Client: How does a binder grip a site where exposed aromatic rings lie among charged side chains? It has to cover greasy surface while accommodating the charges around it. The target is a DUF5071 domain-containing protein from Enterobacterales, and the binder is a 93-residue minibinder.

Target sequence: MELLKKMCPEFDFGVLSPDLLSMIPKNKADTQAVQHAMRAGYPAVKPILPVLLSWLQDYNWPVAQELTPFLASIGTPLKEPVAAVLKTDDIIWKYWVLSLLVNTPDLKLATALEEELNALCRRNLQFSASLDEDQQSVNREVETLLAKLGQP

Starting binder: SPEEEVRRRMEEVAGLVPPELAERVRIVYQALQNVATETDPERKRIKLSGFTRSDKEPFGELAELVGTGEAAEELAAFRRAVNAIREVLRAQL

Here is the predicted structure of the unmutated complex.
């Protein structure tokens, strides 16, 4: 729980039912919770999507890798929690969310997020002097997505 | 090969880690193999960056689970092996 509060400091875990709490991985290896969330599916997991997305802050861990195909399968209902991630300053989290959940073959979530992607692109250009290679990776991912959507 | 280097270095420390931590050690090994098998240089670099994030440091949880004392040397050897592997993988970028 304390790691989760650090990863999702603004999330109110106290309003969740015991069943929903059991679907939240407690650590990087808690794939049993991931399997419970997958069995429940969407829309049952809707209240915990922000917490599930926070586990993609580092894609190296088993819970992140197992969650990814499930989250990707949800599609456009991810718009609002993903938009919230894109507003953070967590560069690596933004990269994984864009690369794994938004950049899909059908582009449905990317289309739903087109305005948010444009805003992120404009914000990144204002800081384009950054030498941070991870930030440049996010910038390239956004540019790739906008190109796929037909944006200049 | 990077996969062989990951295996070789992890085998050097496999018997040193307390049995109650074996699963956590295996997960770190799998994460390193996930980096080693990544063919996209950008994704590989981003995966390596995840190991150095201060709020996501992969060994702090292991140290807290073991506590102080006897296991500290084994965890230090494990950390040295992980860091050596990370340097090998970073050199391929």

Consultant: The structures, and every verdict on whether binding rises, falls or holds, are computed rather than measured. Each candidate makes swaps in the reference, the best binder so far, and is compared with it.

Client: Take Lys56Gln/Glu61Asn, in helix 3. Lys56 hydrogen-bonds to target Gln57, while Glu61 grazes target Leu3 and Lys28. Does the binder become less sticky?

Consultant: No, it is predicted to be about equally sticky. Neither new residue keeps a lasting contact, so the old contacts seem dispensable.

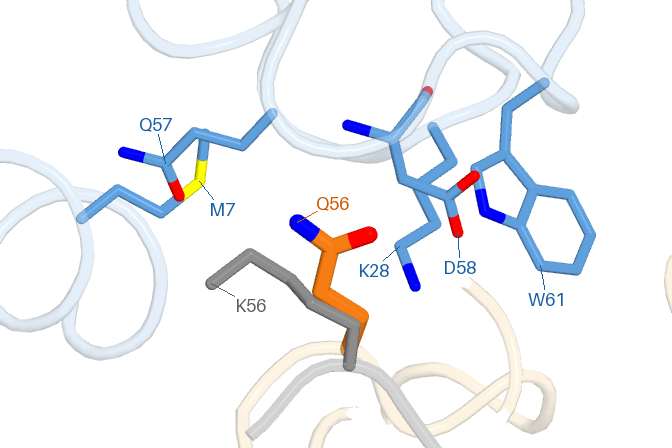
Lys56Gln is shown with the old side chain gray, the new one orange, and target residues, including Gln57, blue. Here and below, any dashes link polar atoms that lie close in one sampled model; the description keeps to bonds found in a majority of the models.

Client: Arg45, in helix 3, forms salt bridges with target Glu133 and Asp134. Will Arg45Lys let the binder engage more strongly?

Consultant: No, about as strongly in the model. Lysine loses both bridges but keeps hydrogen bonds to target Ser137 and the Glu133 backbone, which may suffice.

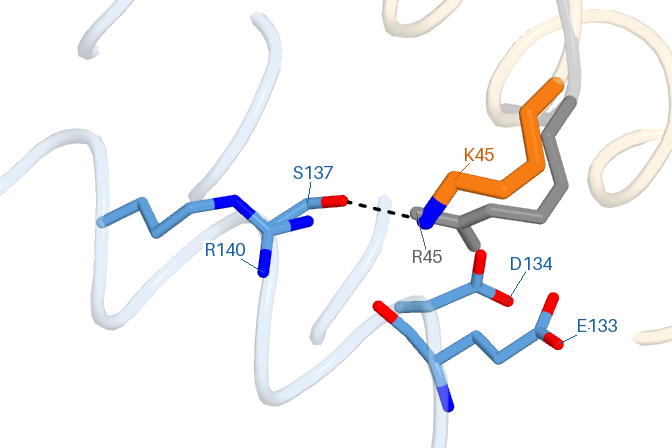
Arg45Lys is shown with target Glu133, Asp134, Ser137 and Arg140.

Client: Back at Lys56, which rests against target Gln57, does binding rise after Lys56Arg?

Consultant: No, predicted binding stays flat. Arginine only brushes target Lys28, again suggesting that the Gln57 contact adds little.

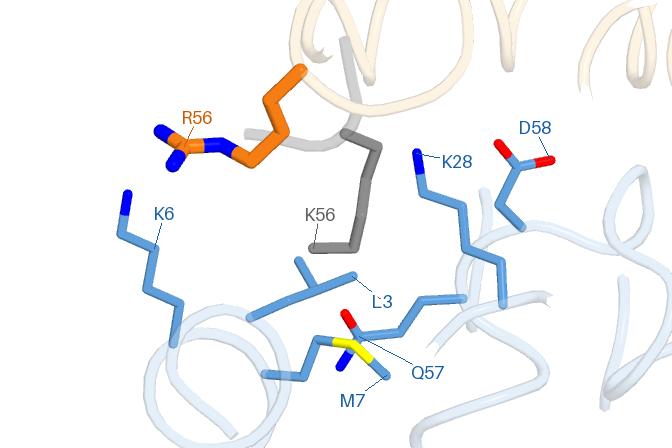
Lys56Arg appears with target Lys28, Gln57 and Asp58.

Client: Arg45Ile/Ile46Arg replaces the salt-bridging arginine and its neighbor, which lies against target Tyr95, Trp96 and Asp134. Is this candidate less sticky?

Consultant: Yes, less sticky by prediction. Arg46 still meets both rings and takes over the bridges to target Glu133 and Asp134, while Ile45 hardly reaches Glu133. Binder Ser49 loses its hydrogen bond to Asp134. Burying a charge beside the rings may be costly, though the swaps aren't separated.

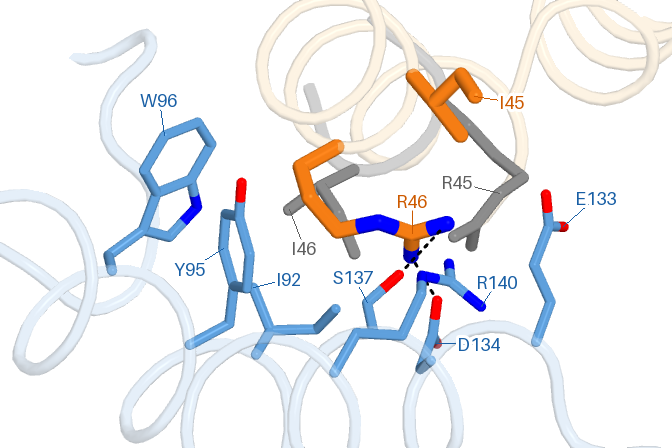
Arg45Ile/Ile46Arg is shown with target Tyr95, Trp96, Glu133 and Asp134.

Client: Asn34, in helix 2, touches target Gln65. Arg43, in helix 3, lies against target Tyr95 and Trp96 and hydrogen-bonds to Ser99. Will Asn34Thr/Arg43Leu strengthen engagement?

Consultant: No, computed engagement is similar. Thr34 has no stable partner, and Leu43 keeps only target Trp96. Nonpolar contact may be enough at 43.

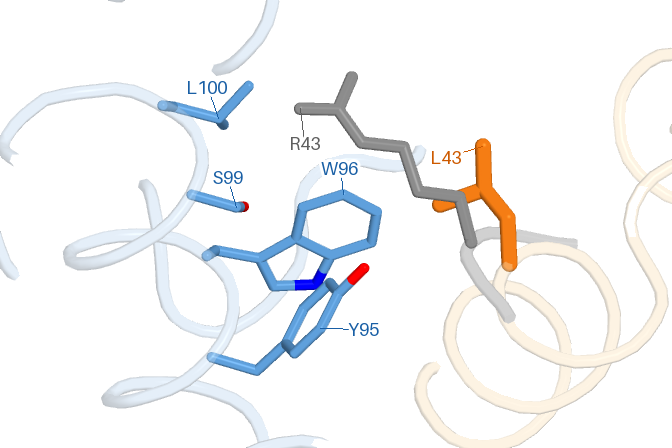
Arg43Leu appears with target Tyr95, Trp96 and Ser99.

Client: Asn34Ser/Glu64Arg changes that same asparagine and a helix 3 glutamate with no regular target contact. Does binding rise?

Consultant: No, it is expected to stay level. Ser34 hydrogen-bonds to target Asn60 and Gln65, but Arg64 approaches the like charge of target Lys6. The effects may cancel, or both be small.

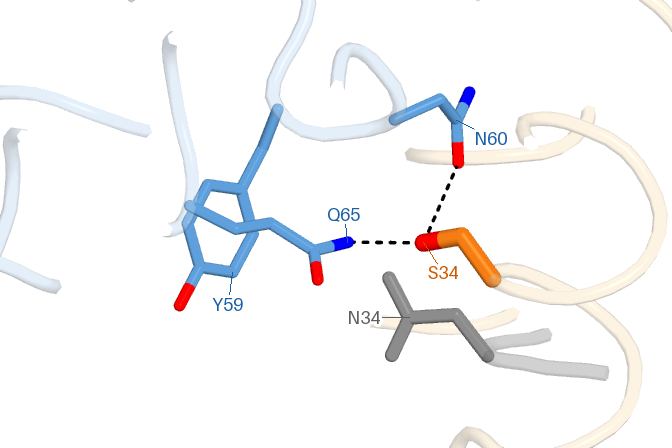
Asn34Ser is shown with target Tyr59, Asn60 and Gln65.

Client: Arg43Met/Arg53Gln replaces the arginine on the rings and another in helix 3, which pairs with target Asp90, touches Ile92 and hydrogen-bonds to the Gln57 backbone. Does stickiness drop?

Consultant: No, predicted stickiness holds. Met43 rests on target Tyr95, and Gln53 just skims Ile92. Neither arginine appears essential.

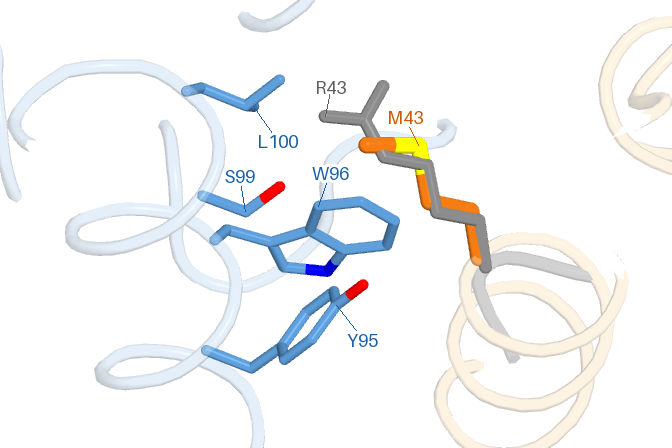
Arg43Met appears with target Tyr95, Trp96 and Leu100.

Client: Will Arg53Gly, removing the side chain that reaches target Asp90 and Ile92, make the binder engage more strongly?

Consultant: No, about as strongly, the prediction says. Glycine holds no contact. Perhaps the salt bridge does little more than repay the cost of shedding water.

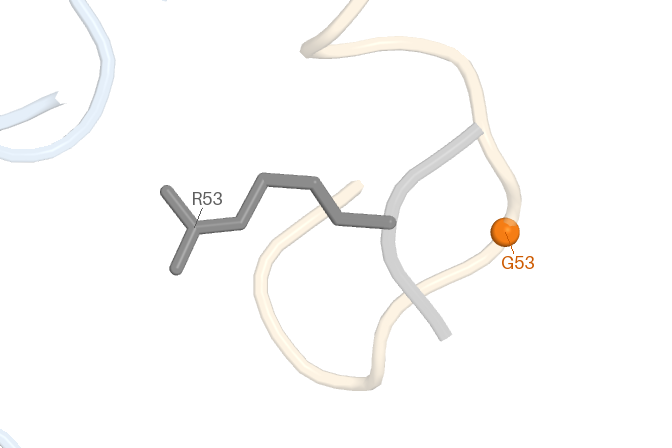
Arg53Gly is shown with the old binder laid onto the new pose and no target residue close enough to draw.

Client: Glu42, in helix 3, pairs with target Arg140, hydrogen-bonds to Ser137 and touches Tyr95. Does binding rise after Glu42Arg?

Consultant: No, modelled binding stays flat. Arg42 sits against target Arg140, trading attraction for like charge. The contacts don't explain why this is tolerated.

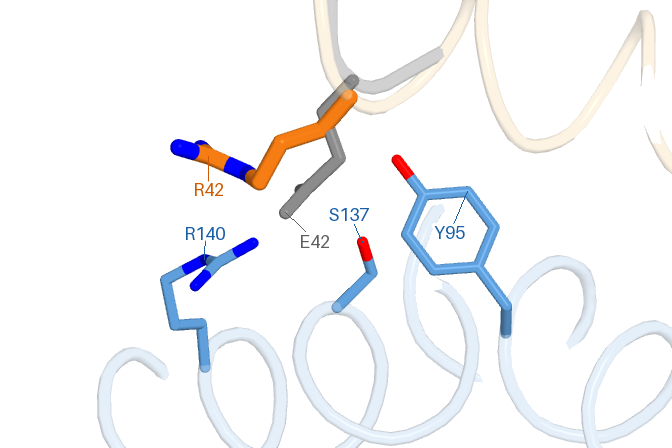
Glu42Arg is shown with target Tyr95, Ser137 and Arg140.

Client: Glu23, in helix 2, has no lasting target contact. With Glu23Asp, does the binder become less sticky?

Consultant: No, it is predicted to become stickier, and Glu23Asp enters the reference. Asp23 has no partner either. Binder Lys47 gains packing against target Asn60, and binder Arg43 loses its bond to target Ser99, but neither clearly explains the gain.

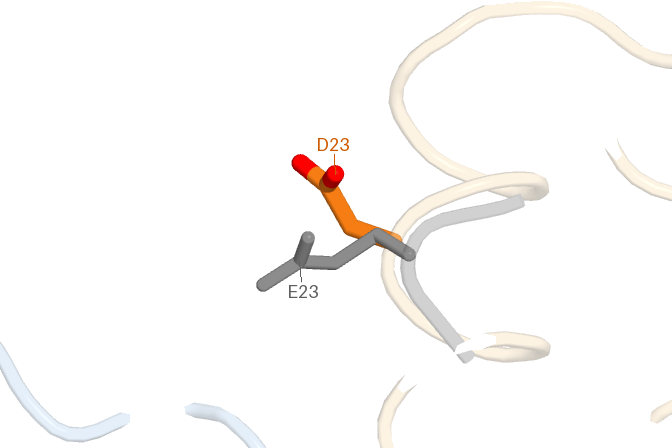
Glu23Asp is shown with no target residue near enough to draw.

Client: Val28, in helix 2, grazes target Trp61, and Arg43 still covers target Tyr95 and Trp96. Will Val28Met/Arg43Trp give stronger engagement?

Consultant: No, far weaker in the model. The binder sits differently, with Trp43 against target Leu3, Lys6 and Met7, and Met28 without a stable contact. Tryptophan may be too bulky where leucine and methionine fit, but either swap could contribute.

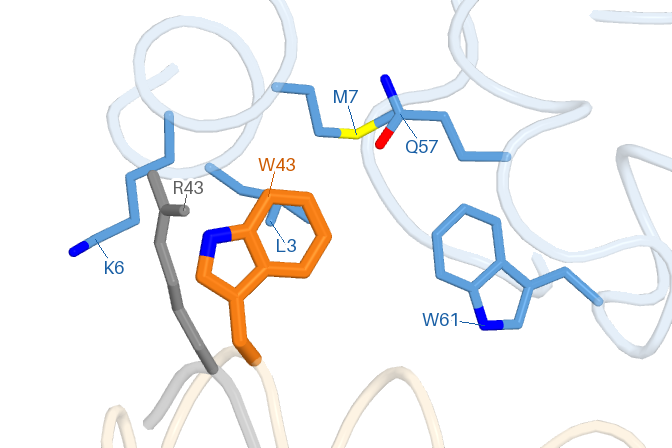
Arg43Trp appears with target Leu3, Lys6 and Met7, the old binder laid onto the new pose.

Client: Ile27, in helix 2, touches target Lys28, Ala29, Trp61 and Pro62. Ile85, in helix 4, has no regular target partner. Does binding rise after Ile27Ala/Ile85Lys?

Consultant: Yes, predicted binding rises, and both swaps carry forward. Ala27 keeps all those contacts except Lys28, while Lys85 makes none that lasts. A smaller residue may seat helix 2 more comfortably, though neither swap can take the credit alone.

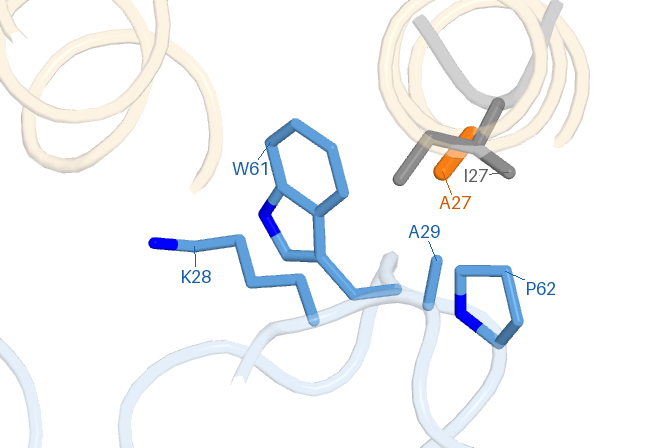
Ile27Ala is shown with target Lys28, Ala29, Trp61 and Pro62.

Client: Binder Val28 now rests on target Trp61. Does Val28Tyr make the binder less sticky?

Consultant: No, its computed stickiness is much the same. Tyrosine meets the same ring, so the extra aromatic surface apparently adds little. The reference keeps valine.

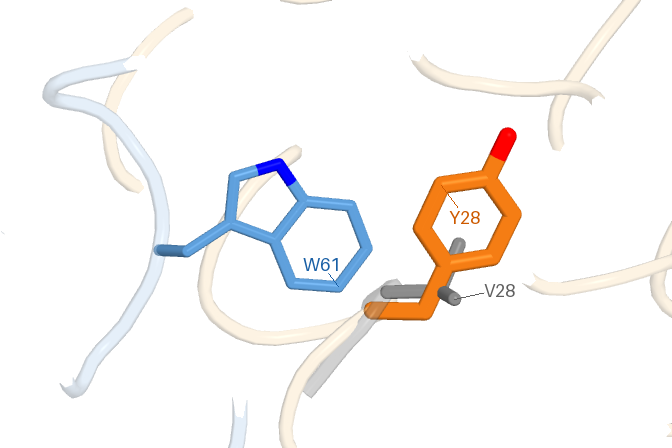
Val28Tyr appears beside target Trp61.

Client: Pro58, in helix 3, also leans on target Trp61. Will Pro58Glu let the binder engage more strongly?

Consultant: Yes, more strongly by prediction, and this becomes the reference. Glu58 keeps the ring contact and adds a salt bridge to target Lys28. That pairing may help, as may replacing proline within a helix.

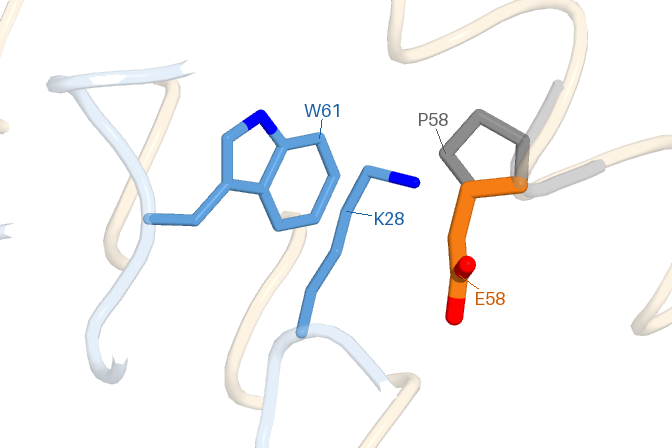
Pro58Glu is shown with target Lys28 and Trp61.

Client: Ala31, in helix 2, nestles against target Asn60 and Trp61. Does binding rise after Ala31Pro?

Consultant: No, it stays flat in the model, so alanine remains. Proline, perhaps because it is compact, keeps both contacts. Target Lys28 pairs with binder Glu57 instead of Glu58, possibly an even exchange.

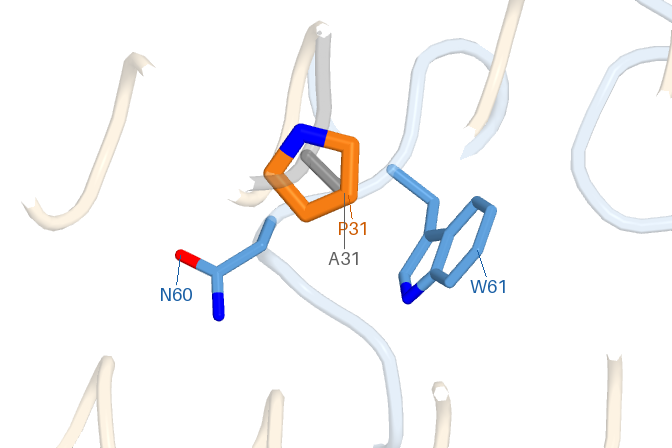
Ala31Pro appears with target Asn60 and Trp61.

Client: Arg24, in helix 2, touches target Asn27, and Ile46 covers target Tyr95, Trp96 and Asp134. Is the Arg24Gln/Ile46Gly candidate less sticky?

Consultant: Yes, it is predicted to be far less sticky. Gln24 still touches Asn27, but Gly46 merely skims target Ile92, Trp96 and Asp134, and binder Arg43 and Arg45 each lose a contact. Lost nonpolar packing and a looser helix are the likely causes, although the glycine swap isn't isolated.

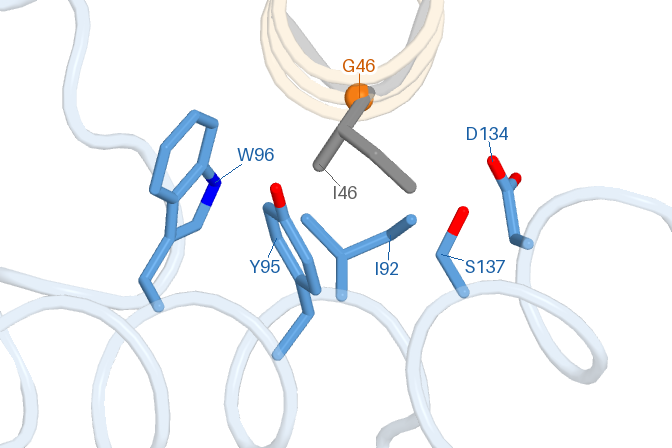
Ile46Gly is shown with target Ile92, Tyr95, Trp96 and Asp134.

Client: Arg43 now lies on target Trp96, while Glu58 meets target Lys28 and Trp61. Will Arg43Leu/Glu58Leu strengthen engagement?

Consultant: No, predicted engagement weakens. Leu43 touches target Tyr95 and Trp96, and Leu58 keeps Trp61 but cannot form the salt bridge. Since an earlier pair tolerates Leu43, the lost charge at 58 is the likelier cause.

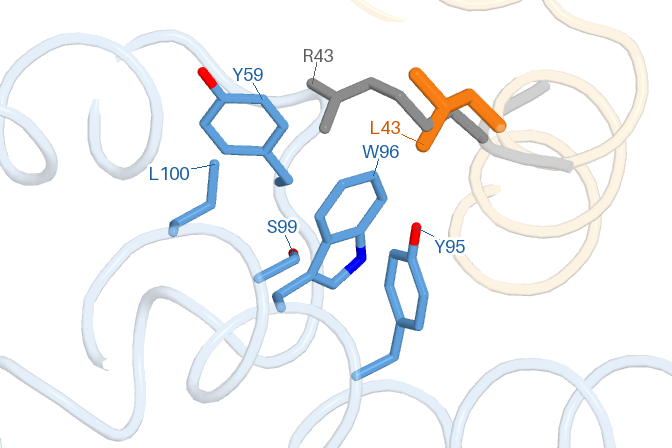
Arg43Leu appears with target Tyr59, Tyr95 and Trp96.

Client: Which design comes out best overall?

Consultant: The one carrying Glu23Asp/Ile27Ala/Pro58Glu/Ile85Lys. Its predicted binding is far better than the starting binder's, and its interface is modelled with confidence.

Its sequence: SPEEEVRRRMEEVAGLVPPELADRVRAVYQALQNVATETDPERKRIKLSGFTRSDKEEFGELAELVGTGEAAEELAAFRRAVNAKREVLRAQL

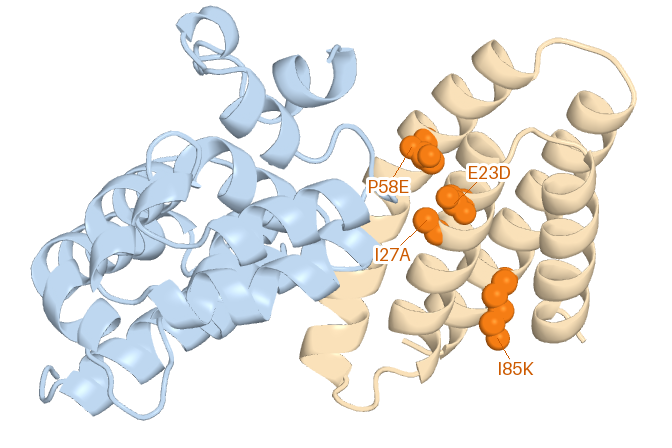
The whole complex shows the target in pale blue and the binder in pale orange, with Glu23Asp/Ile27Ala/Pro58Glu/Ile85Lys as orange spheres.

Client: So what does this target want from a binder?

Consultant: The predictions favor covering two aromatic patches. At target Tyr95 and Trp96, they favor a substantial nonpolar side chain at binder position 46, namely isoleucine, with binder Arg43 and Lys47 alongside. Around target Trp61, they favor compact residues at binder positions 27 and 31, and a glutamate at 58 that touches the ring while pairing with target Lys28. Binder Asp23 and Lys85 belong to the favored design without an evident interface role.

Binder positions 34, 42, 53 and 56 tolerate the substitutions seen here, and 45 accepts lysine, so a modelled hydrogen bond or salt bridge need not matter much. Judging from paired swaps, the things to avoid are glycine or arginine at 46, tryptophan at 43 together with methionine at 28, and giving up the negative charge at 58.